Rhodanese domain-containing protein: changes to a two-helix minibinder

The target is a Rhodanese domain-containing protein, or one domain of it.

Target sequence: MIPAIIVGTLAAAAAYTFTGDNLVSSKEAKKLIRSGKIKKVIDVRTITEYRAGHYRGAIHIPVSKINRKTTTELPKKGLLVYCNTGQRARFAAEKLEELGFEDVYYIAGHYSSLK

Starting binder sequence: QQEEEEEVLKALQDIIDIFFAIMDDRMDRFERRMSESGGSPRDIIIYVIFQFLFNIMQRFLMRILDEFEEEAEQQ

Predicted starting complex, target first:
Amino acid sequence: MIPAIIVGTLAAAAAYTFTGDNLVSSKEAKKLIRSGKIKKVIDVRTITEYRAGHYRGAIHIPVSKINRKTTTELPKKGLLVYCNTGQRARFAAEKLEELGFEDVYYIAGHYSSLK
Amino acid sequence: QQEEEEEVLKALQDIIDIFFAIMDDRMDRFERRMSESGGSPRDIIIYVIFQFLFNIMQRFLMRILDEFEEEAEQQ
């Protein structure tokens, strides 16, 4: 028998997992890049991860360093954010929207899926 | 001193980024195990809970960093 608290927690977790407004598949992300709707791709991983390999031309801003100062040069619209599984990227996309950026998307996979 | 506070903030940011990278790696490895095993209901539940807790942890730690950054700006 599952207590009501456990069921409520699982429901909230599932709702959170599947309700990201900014999530796009890798296929859709590639379409947005080709069409020009994505202006910049942002790598929010650590510097070590970035140096080990990243999407060509990606701007590197670790997720902990996203703020008004570090994002001043970003276009106001058309951002694609990635990490490895999408968890850091989801948070980063939400943070960027809080800072006033629009058309911010993220993928739940590795940047190699965008090639 | 202000120089000391800046160094603490940078160190906290670096540690938090590394922690998130470790958590992300653990999730990626768990995803791979679930894919290989066909994703039992038990494993799916654990994965969803882990994602939820990771997100809560991110929001909490990043709120703390934002407060430190605001204090550093309020010279």

Everything below, the structures as well as the binding outcomes, is estimated by computation from predicted interfaces; none of it has been measured in the laboratory.

1. With Q13N, D17I and D24Q, all in helix 1 of the binder, the modelled interaction gets much weaker, and the parent sequence stays as it was. In the parent, Gln13 hydrogen-bonds through its backbone to the target's Ser64 and lies against Lys65. The side chain of Asp17 hydrogen-bonds to Ser64, and Asp24 bonds to Asn84 and Thr85 while forming a salt bridge with Arg88. The mutant has no reliable predicted placement, so its new contacts cannot be read. One plausible factor is that Gln24 has no charge to pair with Arg88, but the three swaps came together and none can be blamed alone.

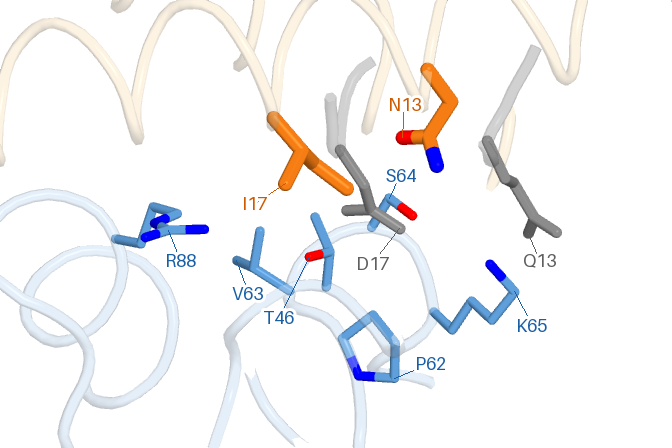
D17I and Q13N near the target's Ser64 and Lys65, with the old side chains gray, the new ones orange and the target's residues blue, the mutant laid onto the earlier design's pose. Dashes in these pictures mark polar contacts in a single prediction; the text counts only contacts that most of the models share.

2. K10E in helix 1, combined with Q58M and M62Y in helix 2, is predicted to be strongly advantageous, and all three swaps are carried forward. Position 10 has no steady target contact before or after. Gln58 gives up a side-chain hydrogen bond to the backbone of the target's Gln87, while Met58 packs against Gln87, Arg88 and Phe91. Tyr62 keeps the old contacts with Ser64 and Phe91 and adds Val63. Elsewhere, the binder's Glu69 gains a hydrogen bond to Asn67, and Phe20 loses its packing on Val63 and Arg88. An aromatic ring at 62 probably suits the neighborhood of Phe91, though the mutant does not separate its effect from the others.

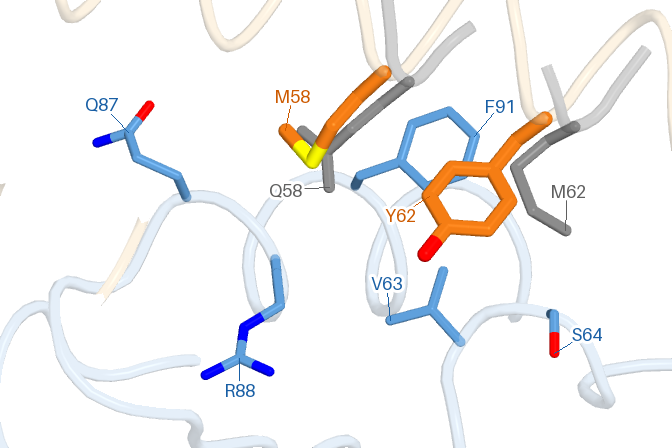
M62Y and Q58M beside the target's Val63, Ser64, Gln87, Arg88 and Phe91.

3. The next mutant carries D24E in helix 1 with I49K and R59K in helix 2, and its modelled interaction is weaker, so the parent sequence is kept. Glu24 retains the salt bridge with the target's Arg88, but its side chain now hydrogen-bonds to the backbone of Gln87 and Arg88 instead of Asn84 and Thr85. Lys59 still packs on Phe91 and pairs with Glu94, as Arg59 does. Ile49 had rested against Leu10; Lys49 has no steady contact. The binder's Asp14 also loses its salt bridge with Lys65. A charged Lys is a poor match for greasy Leu10, which may contribute to the loss.

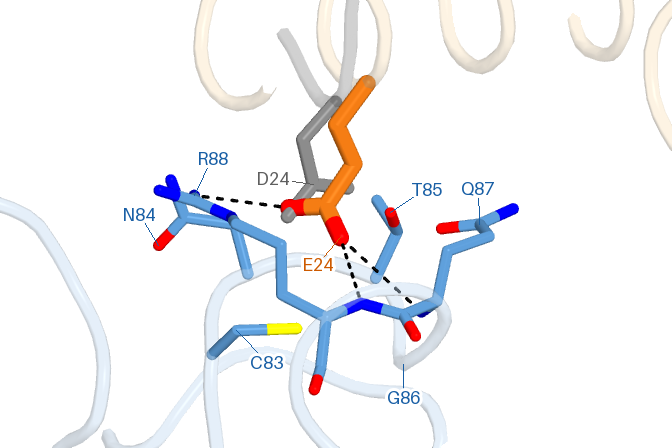
D24E near the target's Asn84, Thr85, Gln87 and Arg88.

4. I18S in helix 1, together with F54A and R59M in helix 2, is predicted to be damaging, and none of the three is kept. Position 18 grazes the target's Thr46 in both versions. Phe54 packs on Gln87, whereas Ala54 makes only slight contact. Met59 loses the salt bridge with Glu94 and most of the packing on Phe91. The binder's Phe20 gains packing on Arg88, but Asp14 again loses its partner Lys65. The small Ala side chain covers less of the target than Phe, a possible reason for the weaker prediction, although the swaps are not separated here.

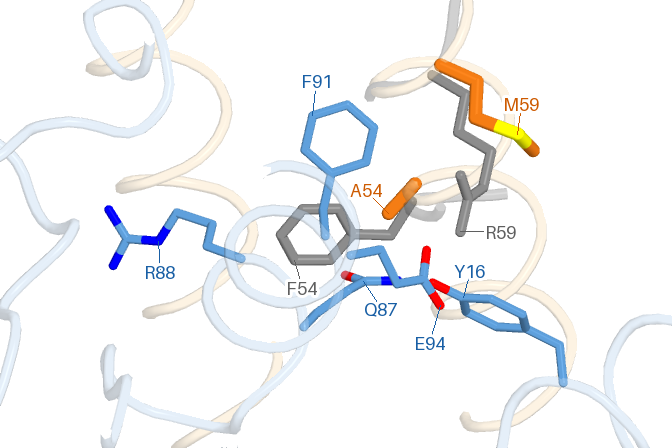
R59M and F54A near the target's Gln87, Phe91 and Glu94.

5. M58Y and R59V, neighbors in helix 2, make the modelled interaction much weaker, and the parent sequence stands. There, Met58 lies across the target's Gln87, Arg88 and Phe91, while Arg59 packs on Phe91 and pairs with Glu94. No trustworthy arrangement is predicted for the mutant, so what Tyr58 and Val59 would touch remains unknown. Tyr is bulkier and more rigid than Met and may not fit the same space, but the pair was only tried together.

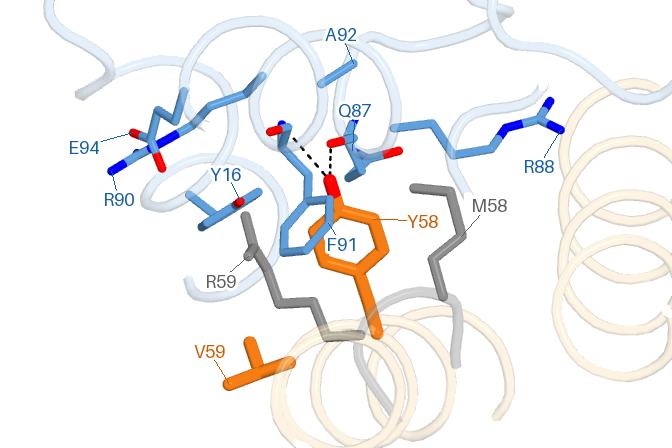
M58Y and R59V near the target's Gln87, Arg88, Phe91 and Glu94.

6. For E31I in helix 1 plus F52L in helix 2, the prediction is a weaker interaction, and the parent sequence is unchanged. Residue 31 lies at the edge of the interface, just reaching the target's Thr85 as either Glu or Ile. Phe52 packs on Thr9, Ala12 and Ala13 of the target's first helix, but Leu52 makes only light contact with Thr9. The lost packing accompanies the weaker result without proving its cause, since the charge at 31 disappears as well.

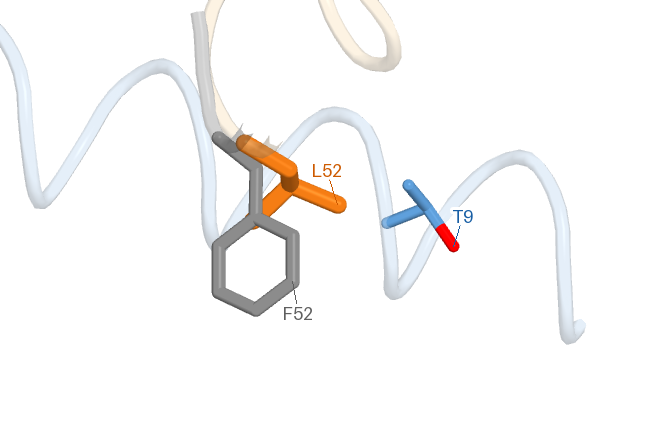
F52L near the target's Thr9, the old binder laid onto the new pose.

7. A21Y is a single swap in helix 1, and it is predicted to be severely damaging, so Ala21 stays. In the parent sequence this small residue sits close to the target's Thr46, Glu49 and Arg88 with only slight contact. The Tyr mutant has no dependable predicted pose, leaving its contacts undetermined. The likeliest explanation is size: Tyr is far larger than Ala and may crowd a tight part of the interface.

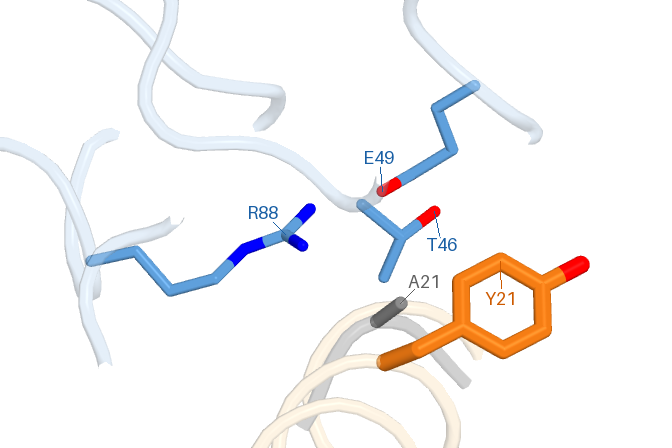
A21Y near the target's Thr46, Glu49 and Arg88.

8. F20R, A21Y and M27Y, all in helix 1, together give a much weaker modelled interaction, and the parent sequence is retained. Phe20 lightly touches the target's Arg88, and Met27 packs on Thr85 and Gln87. Once more the mutant's position on the target is too uncertain to interpret. A21Y was just as harmful in the prediction by itself, so it may account for much of the loss, which hides whatever Arg20 and Tyr27 contribute.

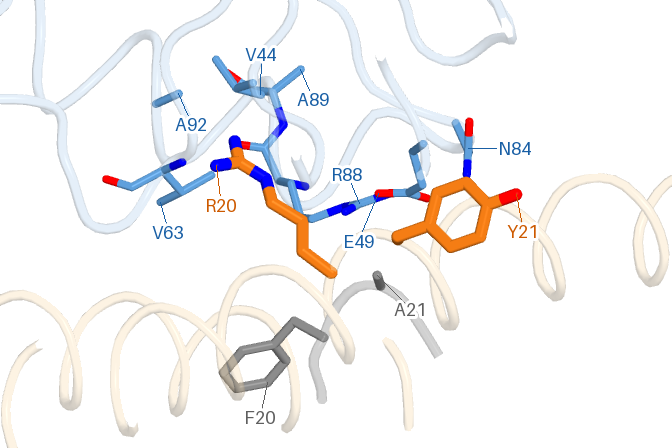
A21Y and F20R near the target's Glu49, Val63, Asn84 and Arg88, the mutant laid onto the earlier design's pose.

9. I18M in helix 1, with F54N and R59E in helix 2, is predicted to be tolerated: the modelled interaction is about as strong as before, and the parent sequence is not replaced. Met18 still grazes the target's Thr46. Asn54 loses most of Phe54's packing on Gln87. Glu59 keeps its contact with Phe91 but places a negative charge near Glu94, where Arg59 had a salt bridge. The binder's Phe20 gains packing on Arg88, while Glu69 loses its hydrogen bond to Asn67. Like charges normally repel, so the contacts do not readily explain why this mutant holds its ground.

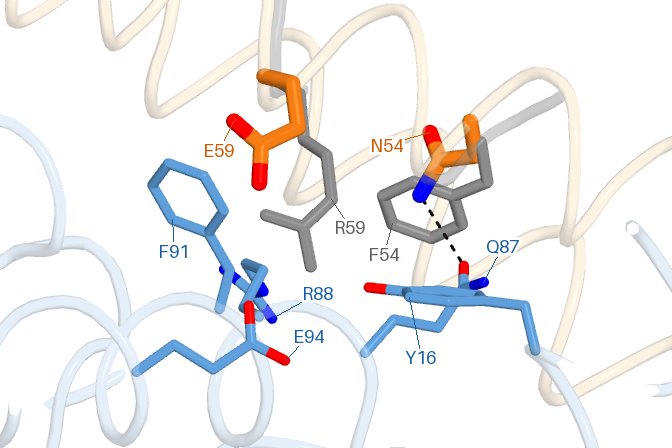
R59E and F54N near the target's Gln87, Phe91 and Glu94.

10. E31G in helix 1, joined by F52K and L65F in helix 2, sharply weakens the modelled interaction, and all three are dropped. In the parent, Glu31 and Leu65 make slight contacts with the target's Thr85 and Ser64, while Phe52 packs on Thr9, Ala12 and Ala13. The prediction offers no firm placement for the mutant. Lys52 would bring a charge to a helix surface rich in Ala, an unfavorable match that may matter here, but the other two swaps could also contribute.

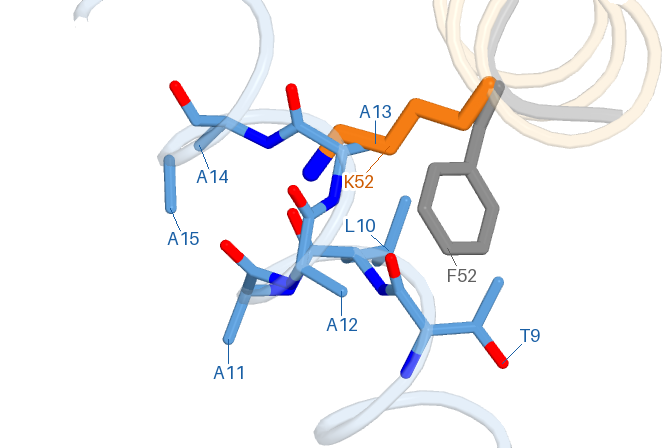
F52K near the target's Thr9, Leu10 and Ala11 to Ala15, the mutant laid onto the earlier design's pose.

11. I18E in helix 1 and F52G in helix 2 form a mutant whose predicted interaction is stronger, and both swaps enter the parent sequence. Glu18 now packs on the target's Thr46, which Ile18 only grazed. Gly52 gives up Phe52's packing and just brushes Leu10, Ala13 and Ala14. Nearby, the binder's Gln51 packs on Ala14, and the side chain of Asn55 trades a hydrogen bond with Tyr16 for bonds to the backbone of Ala13 and to Thr17. Arg59 loses its salt bridge with Glu94. Removing the bulk at 52 may make room for these neighboring contacts; the two swaps' shares are not resolved.

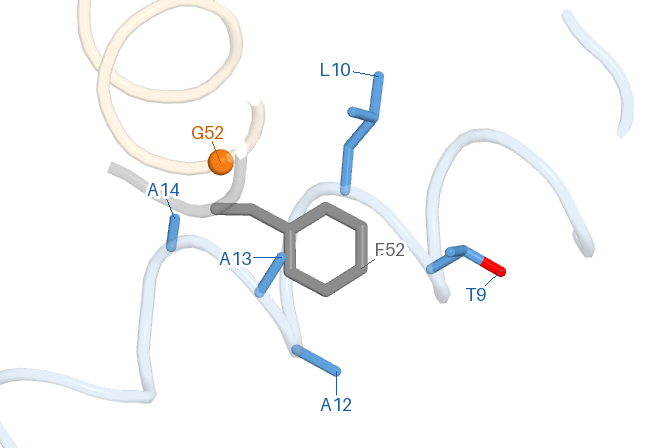
F52G near the target's Thr9, Leu10, Ala12, Ala13 and Ala14.

12. Q51R, alone in helix 2, is predicted to be advantageous, and Arg51 joins the parent sequence. Gln51 packs on the target's Ala14 and hydrogen-bonds to Thr17. Arg51 loses the Thr17 bond, but its side chain hydrogen-bonds to the backbone of Ala14 and packs on Ala14, Phe18 and Gln87. Arg is longer than Gln, which probably lets it cover more of the target while keeping a polar contact. As the only swap, it can be credited with the predicted gain.

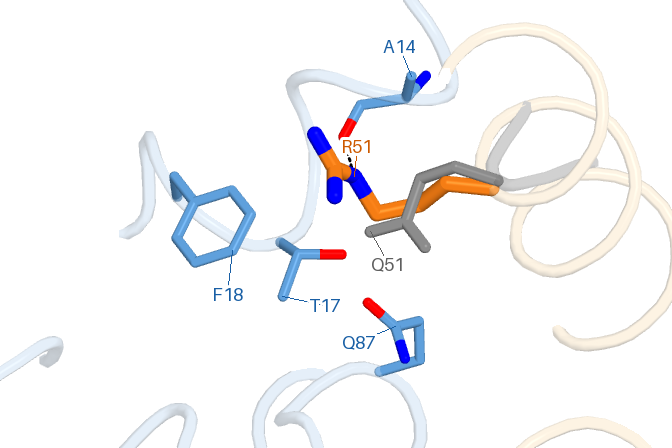
Q51R near the target's Ala14, Thr17, Phe18 and Gln87.

13. L53W, R63Q and L65P, all in helix 2, are together predicted to be highly damaging, and the parent sequence stays. Leu53 packs on the target's Leu10, which Trp53 hardly reaches. Arg63 packs on Phe91 and forms a salt bridge with Glu98; Gln63 has no steady contact. Pro65 also loses Leu65's slight touch on Ser64. Phe20 and Asp24 of the binder gain packing on Arg88 and Thr85, respectively. Gln cannot replace the positive charge that pairs with Glu98, a likely part of the loss, though the swaps cannot be ranked.

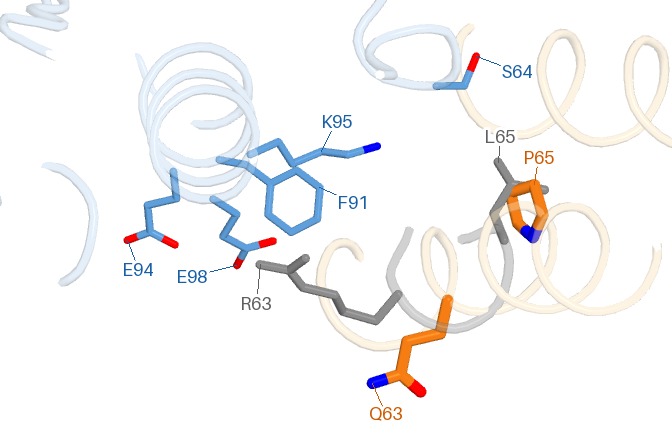
R63Q and L65P near the target's Ser64, Phe91 and Glu98.

14. R59W, a lone swap in helix 2, makes the modelled interaction much weaker, so Arg59 is retained. Both Arg59 and Trp59 pack on the target's Tyr16 and Phe91. Around them, the binder's Arg51 loses packing on Gln87 and Asn55 loses its hydrogen bond to Thr17, while Asp24 and Asn55 gain packing on Thr85 and Ala13. These modest shifts do not account for so large a drop. Trp is bulky and uncharged, but the contacts do not show which property, if either, is responsible.

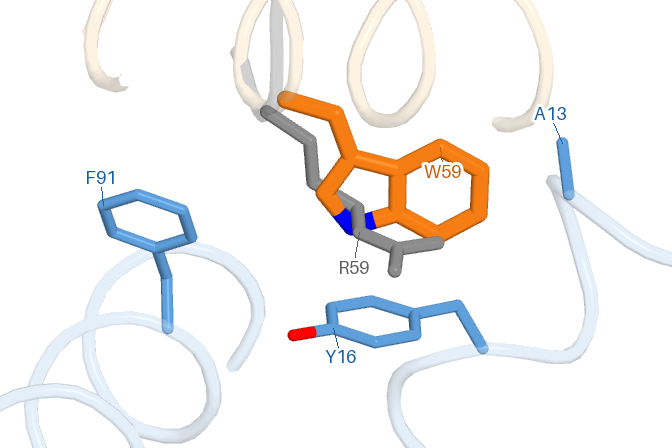
R59W near the target's Ala13, Tyr16 and Phe91.

15. E31S in helix 1, with R51M and G52F in helix 2, is predicted to be damaging, and the parent sequence is kept. Ser31 loses Glu31's packing on the target's Thr85. Met51 still packs on Phe18 and Gln87 but loses both contacts with Ala14, including the hydrogen bond to its backbone. Phe52 packs on Ala13 and Tyr16, yet the binder's Asn55 loses its bond to the backbone of Ala13. Ile45 and Tyr47 gain packing on Leu10 and Phe18, while Leu53 and Met27 lose theirs on Leu10 and Thr85. Met's side chain cannot supply Arg's polar contact, a plausible factor among three swaps.

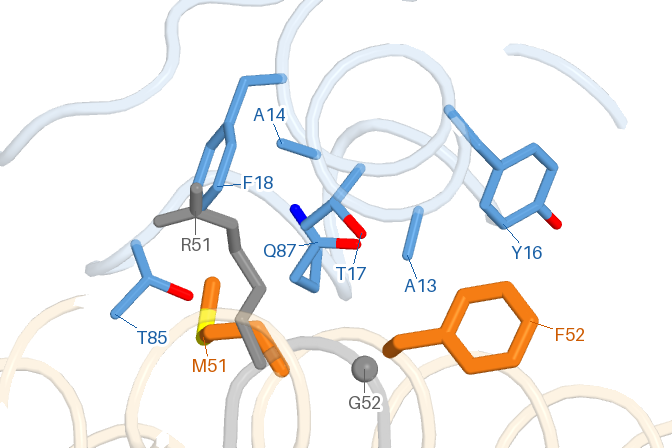
R51M and G52F near the target's Ala13, Ala14, Phe18 and Gln87.

16. F54A, now tried by itself in helix 2, gives a weaker modelled interaction, and Phe54 remains. Phe54 packs on the target's Gln87; Ala54 only skims it. The binder's Arg51 also loses packing on Gln87 but gains a hydrogen bond to Thr85, and Asn55 loses its bond to Thr17. Ala's small size probably leaves this area less well covered. Asn54 also lost most of its Gln87 contact in a mutant that was tolerated, so that contact may not be the whole story.

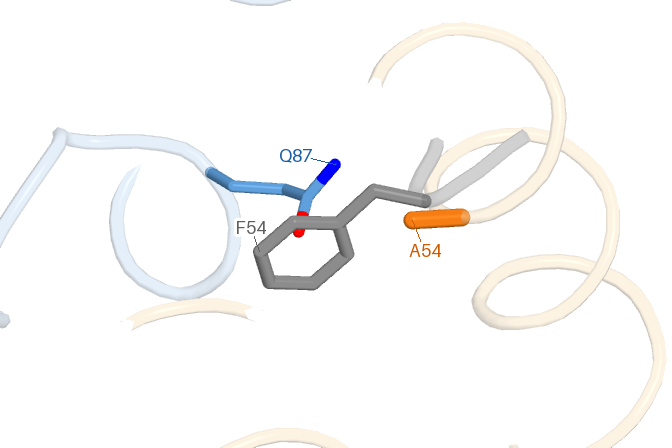
F54A near the target's Gln87.

17. F20P and E31Q in helix 1, with Y62V in helix 2, are together predicted to be severely damaging, and the parent sequence is unchanged. Phe20 lightly touches the target's Arg88, Glu31 packs on Thr85, and Tyr62 packs on Val63, Ser64 and Phe91. The model finds no settled position for the mutant, so its replacement contacts are unknown. Pro commonly disrupts helices, which may be enough to harm helix 1, but losing the aromatic ring at 62 could matter too.

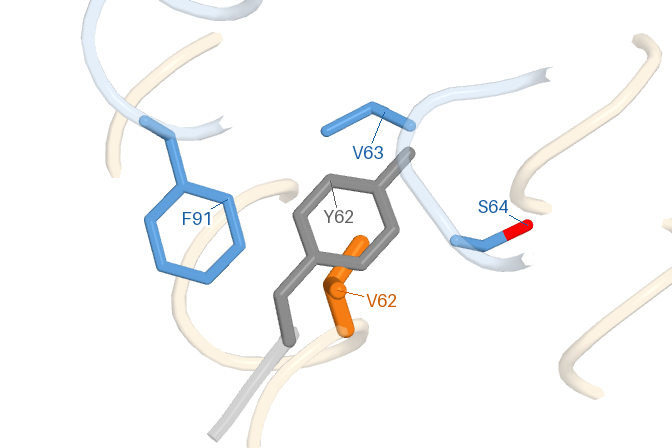
Y62V near the target's Val63, Ser64 and Phe91.

18. D28I and F30I in helix 1, plus E70R in helix 2, strengthen the modelled interaction, and all three swaps are carried forward. Asp28 packs on the target's Thr85, while Ile28 packs on neighboring Asn84. Positions 30 and 70 have no steady target contact before or after. The side chain of Arg51 in the binder gains a hydrogen bond to the backbone of Thr85. The contacts give only a partial explanation, and the benefit cannot be assigned to any one swap.

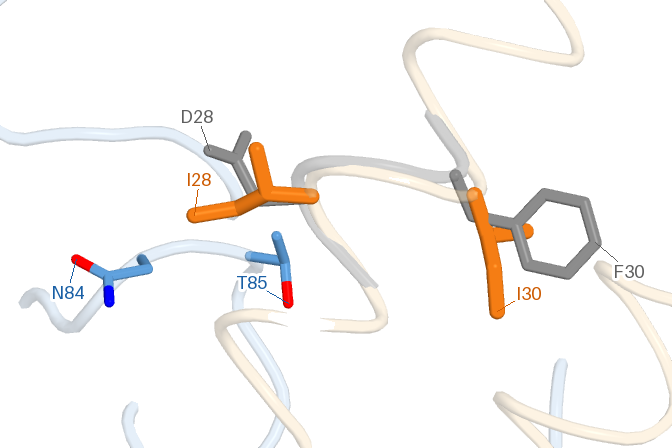
D28I and F30I near the target's Asn84 and Thr85.

19. F20M, a single swap in helix 1, is predicted to be tolerated, with little change in the interaction, and Phe20 stays in the parent sequence. Met20 packs on the target's Arg88, which Phe20 only touches lightly. At the same time, the binder's Asp25 comes near Glu49, placing two negative charges close together. That repulsion may offset the added packing.

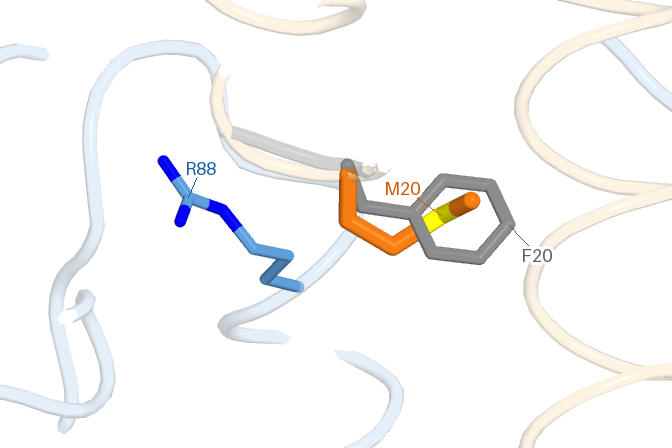
F20M near the target's Arg88.

The best design overall is therefore the parent sequence left after D28I, F30I and E70R. It also carries K10E, I18E, Q51R, F52G, Q58M and M62Y, and its modelled interaction is far stronger than the starting design's.

Final binder sequence: QQEEEEEVLEALQDIIDEFFAIMDDRMIRIERRMSESGGSPRDIIIYVIFRGLFNIMMRFLYRILDEFEREAEQQ

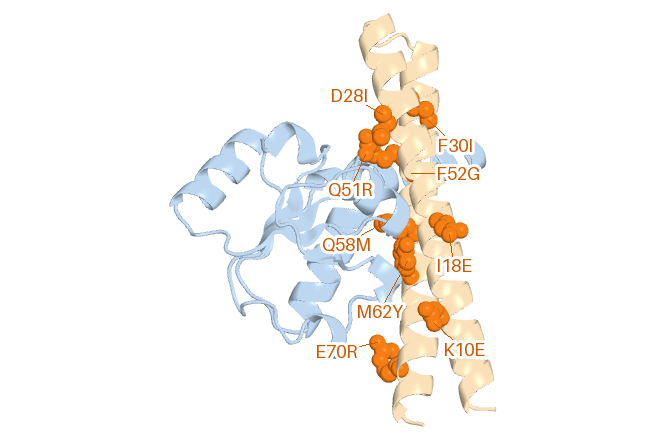
The whole final complex, with the target pale blue, the binder pale orange and the side chains that differ from the start shown as orange spheres.

What this target wants from a binder

Along helix 1, the predictions favor acidic side chains at 17 and 24, facing the target's Ser64 and the stretch from Asn84 to Arg88. Both Asp24 replacements came in weaker mutants, though never alone. Position 21 should stay small, because Tyr alone was severely damaging. Position 20 accepts Phe or Met; Arg and Pro appeared only in failing combinations. Glu is the safer choice at 31, where every replacement came in a weaker mutant, always with other swaps.

Along helix 2, Arg at 51 has the clearest support, reaching Ala14, Phe18 and the loop near Gln87. Gly at 52 fits the best design, while Phe, Leu and Lys there accompanied weaker results. Phe at 54 is preferable to Ala. Around the target's Phe91, the favored set is Met at 58, Tyr at 62 and Arg at 63, whose charge also pairs with Glu98. Arg at 59 is a sound choice and Trp a poor one, but the tolerated Glu mutant shows that a positive charge there is not clearly essential.

The predictions advise against extra bulk at 21, Pro within either helix, and Lys against the target's Leu10 and Ala-rich helix. The evidence on Pro and Lys comes only from combined swaps, so those warnings are more tentative.